Interviewer: The target is a transcriptional regulator from Liquorilactobacillus hordei, or possibly one domain of it: MKKSTVRKVEDILRDYPKIDRYIEKLEQKARYAAETTTITIDENKALNAFKKQRDVIDDCLNECSKDTEKIIKELYFKRYPQFTLNGIVENHIVSVGHNKAYQLRNNFIEDVAKGMGLYDL

The starting antibody Fv, numbered sequentially along each chain, is: VH: EVKLLESGPGLVAPSESLSITCTISGFSRNSYRLSWIRQPPGKGLEWLGVIASGGRKDFNSLFKSRLSITRDNSKSQVFLEMDSLQTDDTAMYYCAKESLPIGIYYWGQGTSVTVSS VL: EIVMTQSPKFMSTSIGDRVNITCKATQNINDELTWYQQKPGQSPQALIFLADSRRTGVPARFTGSGSGTDFTLTINNVKSEDLADYFCLQTEDDVLTFGSGTKLEIK

This is the structural model for those sequences.
Amino acid sequence: MKKSTVRKVEDILRDYPKIDRYIEKLEQKARYAAETTTITIDENKALNAFKKQRDVIDDCLNECSKDTEKIIKELYFKRYPQFTLNGIVENHIVSVGHNKAYQLRNNFIEDVAKGMGLYDL
Amino acid sequence: EVKLLESGPGLVAPSESLSITCTISGFSRNSYRLSWIRQPPGKGLEWLGVIASGGRKDFNSLFKSRLSITRDNSKSQVFLEMDSLQTDDTAMYYCAKESLPIGIYYWGQGTSVTVSS
Amino acid sequence: EIVMTQSPKFMSTSIGDRVNITCKATQNINDELTWYQQKPGQSPQALIFLADSRRTGVPARFTGSGSGTDFTLTINNVKSEDLADYFCLQTEDDVLTFGSGTKLEIK
């Protein structure tokens, strides 16, 4: 998978903790627009994109192992991560070794890429 | 929009079992993590447990021996069962969608359960 | 399981005052704490995520601080609409635990 695709998925994952707030803000605006004005095409496109991101990531989180979930949470869902991937292993946050931890992270990124239609090669 | 609707028995006799249904809408798939929370009158919130769509469950240890959480994906429903009710199990019971890392963003309106003779 | 000790249980204050509500965890939870407001007759609603990140639409007079084991919700310039119960929730562990709650009254 291309480095640029990996970085894009990682950015999507970093936005995930905020995704429900983004969706709520746009849904409130859409409700208001139905009463007074219409939501723009760009705003409706953004709302649909956020819902797809949330749905894909929720699918992946609900199907992954606890060790995978802990890795993704630490690396992407925290504003101030305390550990690198190696640190997660060395501090016994997960029950797997370094090579397996790397594989779990990469497989999750791949699964999100596939769900988003971004997967290449 | 996400909606969570609890439906429960209202009144239950002591030593009987409680069964509450949560109906979820606003998702195109059954990929959600749903938890149960209760609030005794005038008291705080007690997290009871969670079920993920993949079948993984976690429970509050104080309630684990009396709780069962199950799901029916064809109906978009999650069920809470609690055995051996006592009067101090009287509470408002909520279902909620959990989201990492923030916990709970979407709450149901709650259903009141009274345990009384 | 992680125990959250919340204080005070009850607080009576005046409009314009500053209020501090604290939660203490029995172990390090980093910044993984959410604050909730519950107005009378309503379900709880999130105010602040990850110790200090306000939900969209929450007034700036609500601030969260702390990390590790000690956390504070501060309400500056208290208003009448702030009459509510307030709760913390730790989200570090798979088993979530709430603080005992704080009832805020406006005199």

Designer: Every structure and outcome here is a prediction, untested by experiment.

Interviewer: The first trial pairs heavy G54R in CDR-H2 with light N30D in CDR-L1. How does it fare?

Designer: The calculation favors it, so it becomes the reference, the design to beat. Heavy Gly54 only grazes the target, whereas arginine forms a salt bridge with target Glu63. Light position 30 trades a hydrogen bond to target Gln82 for a salt bridge with Lys78. Both complement nearby charges, so either could be responsible.

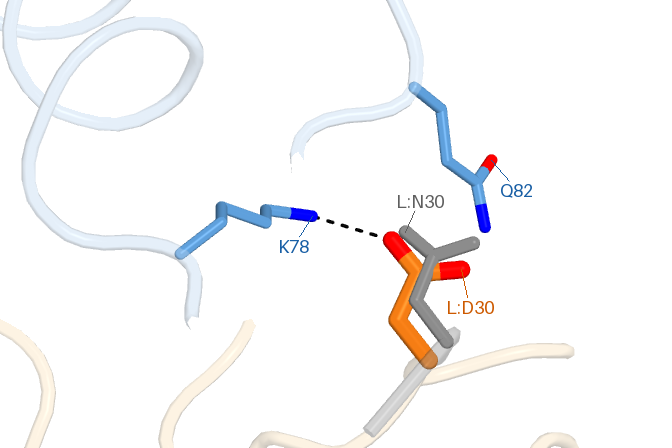
Light N30D near target Lys78 and Gln82, with the old side chain gray, the new one orange and target residues blue. The close-ups each come from a single predicted structure, whose polar contacts are dashed; only those that persist from model to model count as bonds in the text.

Interviewer: What about light D52H, in CDR-L2?

Designer: It is strongly disfavored. The aspartate pairs with target Arg79, while the largely uncharged histidine finds no stable contact. Heavy-chain salt bridges to target Glu69 also disappear, so the cost may spread beyond the mutation.

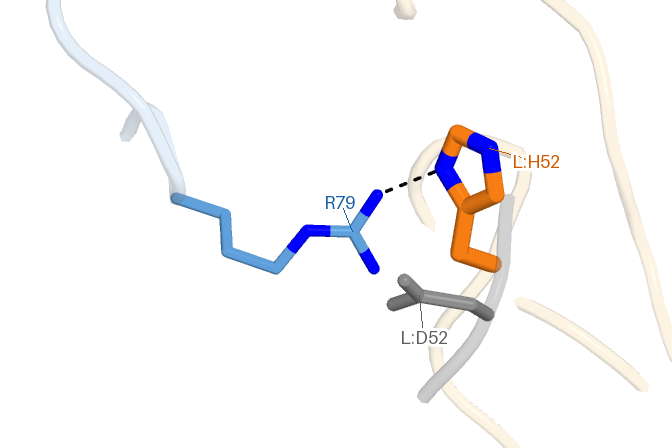
Light D52H with target Arg79.

Interviewer: Next come heavy F27S and R33N with light D31Y and D94E.

Designer: The calculation heavily disfavors them and cannot place the antibody reliably. In the reference, heavy Phe27 rests against target Arg54, heavy Arg33 pairs with Glu69, light Asp94 pairs with Lys66, and light Asp31 brushes Arg79 and Tyr80. No single mutation can be blamed.

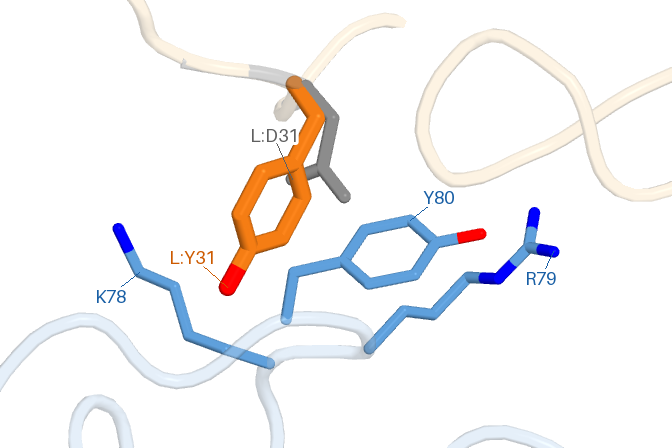
Light D31Y laid onto the earlier pose, with target Lys78, Arg79 and Tyr80.

Interviewer: And light E32I, in CDR-L1?

Designer: That is disfavored. Glutamate bridges target Lys73 and Lys78, while isoleucine merely leans on Lys78. Hydrophobic contact seems a poor substitute for charge pairing here.

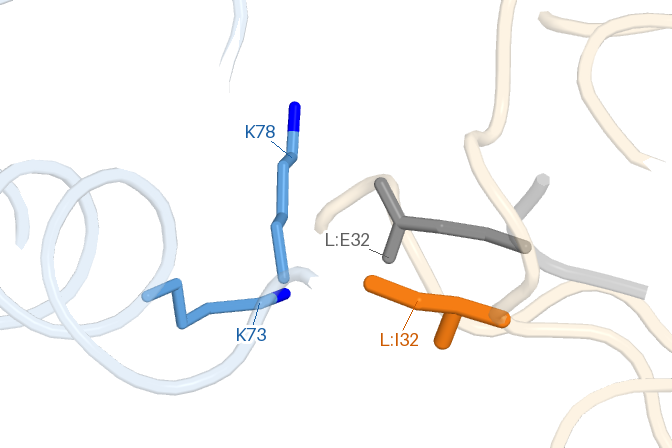
Light E32I with target Lys73 and Lys78.

Interviewer: What happens with light D31Q?

Designer: It is disfavored by a wide margin. Aspartate only brushes target Arg79 and Tyr80, and glutamine makes no lasting contact, so the contacts hardly explain the drop. Negative charge beside this basic loop may matter.

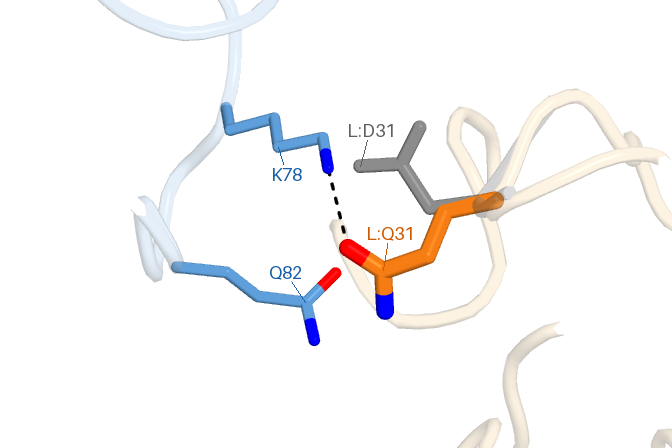
Light D31Q, the old binder laid onto the new pose, with target Lys78 and Gln82.

Interviewer: How about heavy S99R, in CDR-H3?

Designer: This is favored by the calculation and joins the reference. Serine scarcely reaches target Tyr16 and Asp20. Arginine lies against both and forms salt bridges with target Asp20 and Asp58, which apparently outweigh having the target's own Arg54 close by.

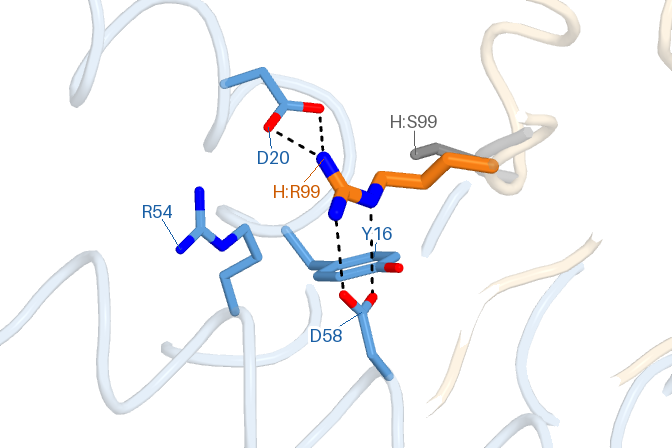
Heavy S99R with target Tyr16, Asp20, Arg54 and Asp58.

Interviewer: Now heavy R33E in CDR-H1, together with light R55K in CDR-L2.

Designer: The pair is sharply disfavored. Heavy Arg33 hydrogen-bonds to target Asn62 and the Leu61 backbone, and pairs with Glu69. Glutamate loses all that and sets like charges together. Light Lys55 stays positive but gives up arginine's salt bridge with target Glu24. Both could contribute.

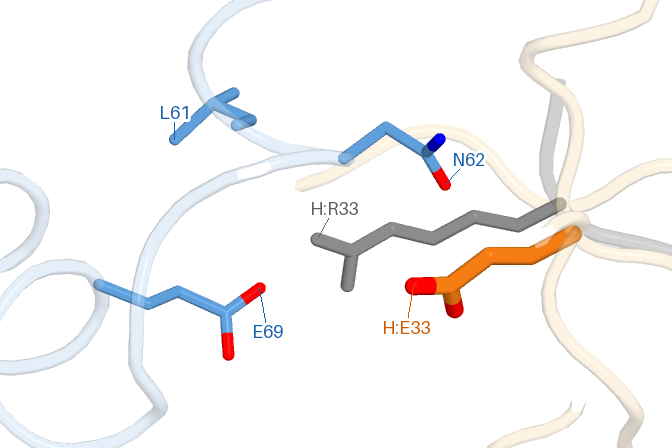
Heavy R33E with target Leu61, Asn62 and Glu69.

Interviewer: What does heavy R99F do?

Designer: The calculation strongly disfavors it, yielding no trustworthy arrangement of the complex. Phenylalanine has bulk but cannot replace arginine's salt bridges to target Asp20 and Asp58, which suggests that size alone is not enough here.

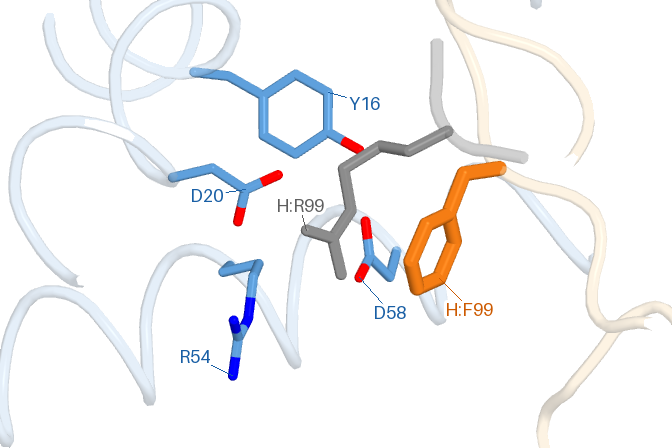
Heavy R99F with target Tyr16, Asp20, Arg54 and Asp58.

Interviewer: And heavy I102V, also in CDR-H3?

Designer: It is neither favored nor disfavored, so the reference stands. Isoleucine skims target Pro17 and Asp20, and the shorter valine skims only Pro17. There seems to be little contact to lose.

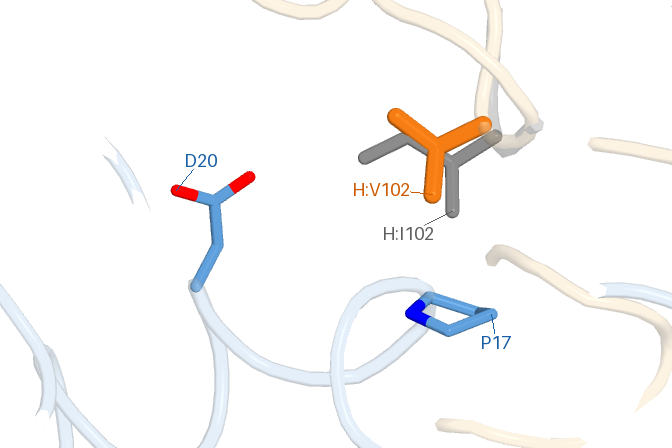
Heavy I102V with target Pro17 and Asp20.

Interviewer: Suppose heavy R99P comes with light T91P, in CDR-L3.

Designer: That combination is heavily disfavored. Heavy position 99 loses its salt bridges, and light position 91 loses its backbone hydrogen bond to target Lys73. Neither proline holds a contact, and their rigid rings may also distort the loops.

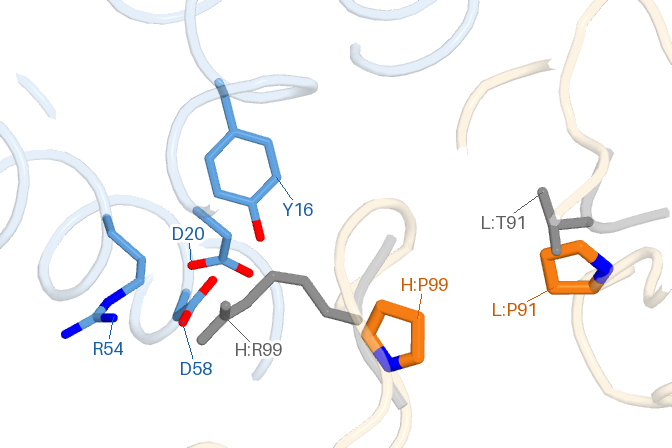
Heavy R99P and light T91P, with target Tyr16, Asp20, Arg54 and Asp58.

Interviewer: What about heavy R54G with light L50R, S53D and E92Q?

Designer: The calculation is about indifferent, and none is kept. Heavy position 54 exchanges its salt bridge with target Glu63 for a backbone hydrogen bond to Asn62. Light Asp53 gains a salt bridge with target Arg21, while light Arg50 hydrogen-bonds to Arg79 despite their like charges. Light Gln92 softens a salt bridge with target Lys78 to a hydrogen bond but relieves repulsion from Glu74. Gains and losses may cancel.

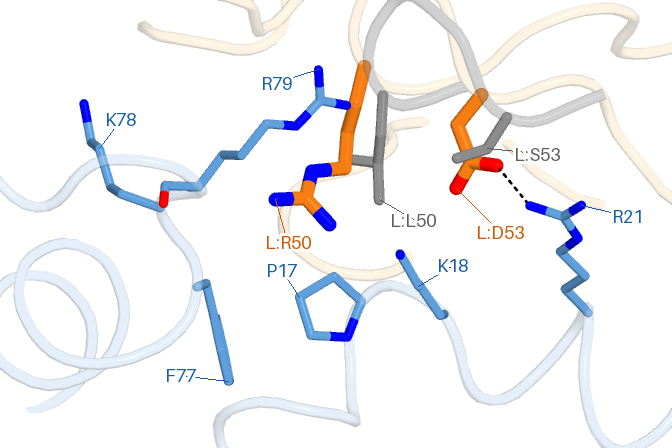
Light L50R and S53D with target Pro17, Lys18, Arg21 and Arg79.

Interviewer: Next, heavy D58K in CDR-H2 and heavy L100I in CDR-H3.

Designer: Together they are disfavored, and the antibody shifts. Lysine cannot keep aspartate's salt bridge with target Lys66. Heavy Ile100 retains leucine's contact with target Glu69 and adds Leu61 and a backbone hydrogen bond to Tyr16. The charge reversal looks the likelier cause, though it is not isolated.

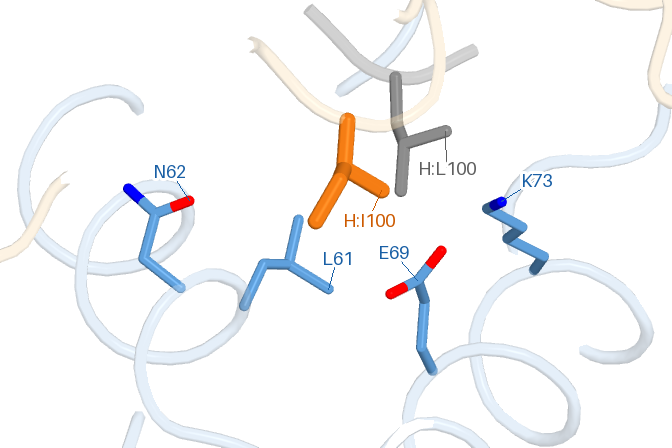
Heavy L100I with target Leu61, Asn62, Glu69 and Lys73.

Interviewer: How do heavy R56H and P101I fare with light D30Y and S53W?

Designer: The calculation disfavors the set. Heavy His56 still touches target Lys66 but lacks arginine's salt bridge to Glu69. Light Tyr30 meets target Gln82, abandoning aspartate's hydrogen bonds to the Arg79 and Tyr80 backbone. Heavy Ile101 moves from target Pro17 to Lys73 and Phe77, and light Trp53 settles against Arg21. The new packing apparently fails to repay the lost polar bonds.

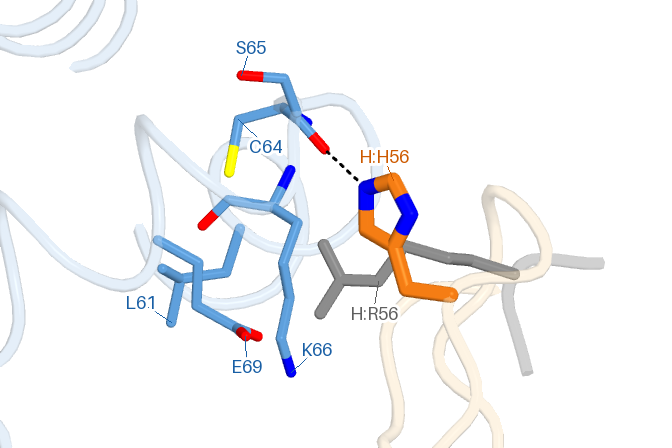
Heavy R56H with target Leu61, Cys64, Ser65, Lys66 and Glu69.

Interviewer: And heavy N30R with light D30Q, R55L and T56D?

Designer: They are strongly disfavored, and the antibody sits differently. Light position 30 leaves the target's Lys78 to Tyr80 loop, light 55 loses its salt bridge with Glu24, and light 56 no longer touches Gln28. Heavy position 30 has no firm contact either way. Losing several light-chain anchors may explain the move.

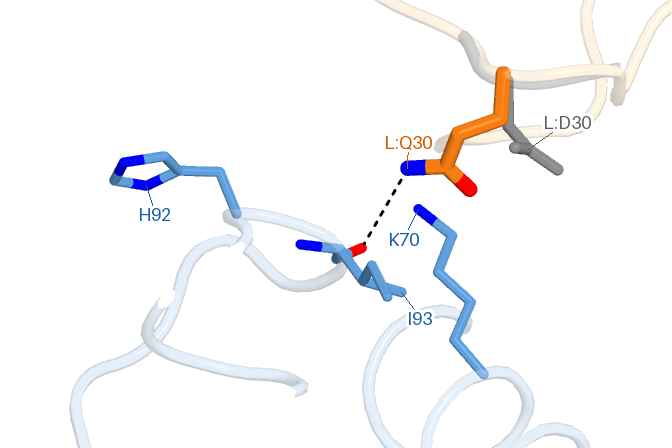
Light D30Q, the old binder laid onto the new pose, with target Lys70, His92 and Ile93.

Interviewer: What about heavy D58Y alone?

Designer: It is disfavored by the calculation, and severely. The salt bridge with target Lys66 goes, tyrosine finds no partner, and the antibody shifts. Alongside the lysine variant, this suggests the position suits a small acid.

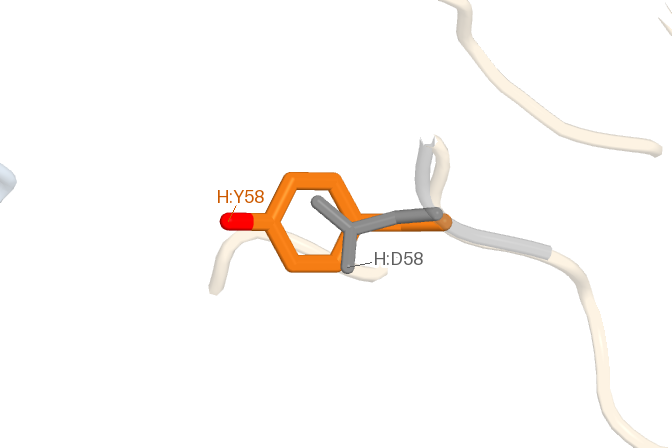
Heavy D58Y, the old binder laid onto the new pose, with no target residue close enough to draw.

Interviewer: Now heavy S31K, L100V and P101L, with light S53N.

Designer: The calculation favors these, and all enter the reference. In CDR-H1, heavy Lys31 gives up serine's hydrogen bonds around target Asp58 and Asp59 but gains a salt bridge with Glu63. Heavy Val100 moves from target Glu69 to Leu61 and Lys73. Heavy Leu101 keeps proline's contact with target Pro17 and adds Tyr16 and Phe77, a good hydrophobic match. Light position 53 stays peripheral. The credit cannot be divided.

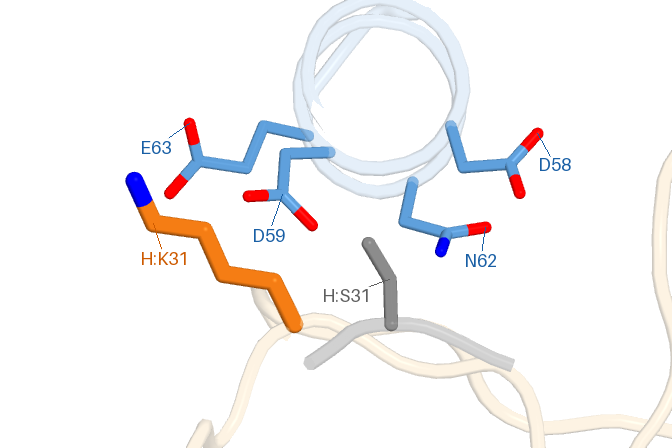
Heavy S31K with target Asp58, Asp59, Asn62 and Glu63.

Interviewer: And heavy R56K with light T91M?

Designer: This trial is disfavored, with a shift in pose. Heavy Arg56 lies along target Ser65 and Lys66, hydrogen-bonds to the Cys64 backbone and pairs with Glu69. Lysine keeps none of this, perhaps for want of arginine's branched tip. Light Met91 moves its backbone hydrogen bond from target Lys73 to Lys66, and may share the blame.

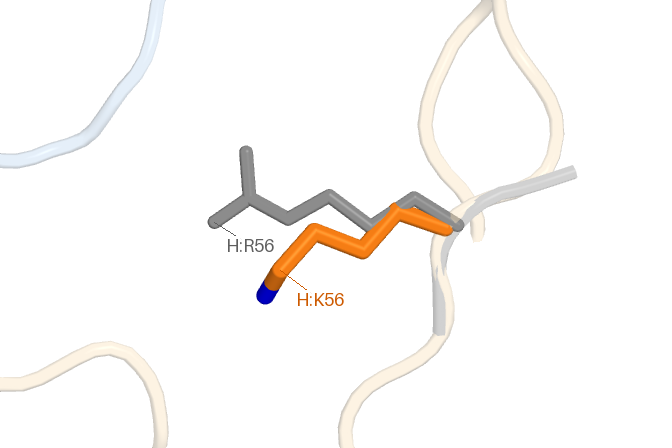
Heavy R56K, the old binder laid onto the new pose, with no target residue close enough to draw.

Interviewer: Which design comes out best overall?

Designer: The one carrying heavy S31K, G54R, S99R, L100V and P101L with light N30D and S53N. The calculation favors it far above the start and models its interface confidently. Its sequence is: VH: EVKLLESGPGLVAPSESLSITCTISGFSRNKYRLSWIRQPPGKGLEWLGVIASRGRKDFNSLFKSRLSITRDNSKSQVFLEMDSLQTDDTAMYYCAKERVLIGIYYWGQGTSVTVSS VL: EIVMTQSPKFMSTSIGDRVNITCKATQNIDDELTWYQQKPGQSPQALIFLADNRRTGVPARFTGSGSGTDFTLTINNVKSEDLADYFCLQTEDDVLTFGSGTKLEIK

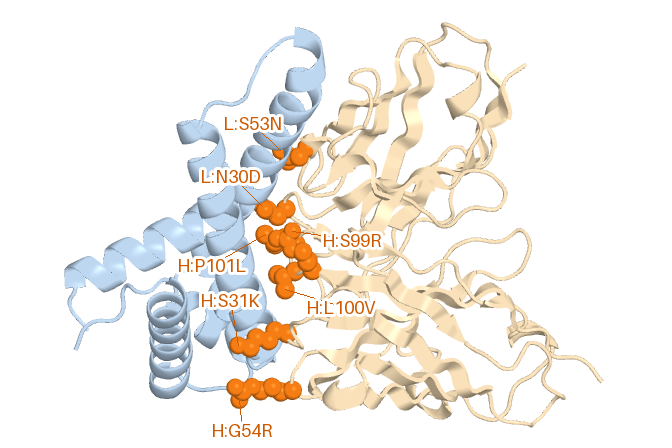
The final complex, with the target pale blue, the binder pale orange and side chains that differ from the start as orange spheres.

Interviewer: So what does this target want from a binder?

Designer: The predictions favor matched charges around a hydrophobic patch. The target's acidic helices suit positive heavy-chain residues: Arg99 for Asp20 and Asp58, Arg33 and Arg56 for Glu69, and Lys31 and the seemingly replaceable Arg54 for Glu63. Light Arg55 does the same for target Glu24.

The target's basic residues suit acids: heavy Asp58 for Lys66, and light Asp30, Asp31, Glu32 and Asp52 around Lys73, Lys78 and Arg79. Aliphatic side chains at heavy 100 and 101 cover target Tyr16, Pro17, Leu61 and Phe77.

The predictions argue against neutralizing or reversing most of those charges, or trading salt bridges for hydrophobic bulk. Even lysine for arginine appears only in disfavored designs, though never alone.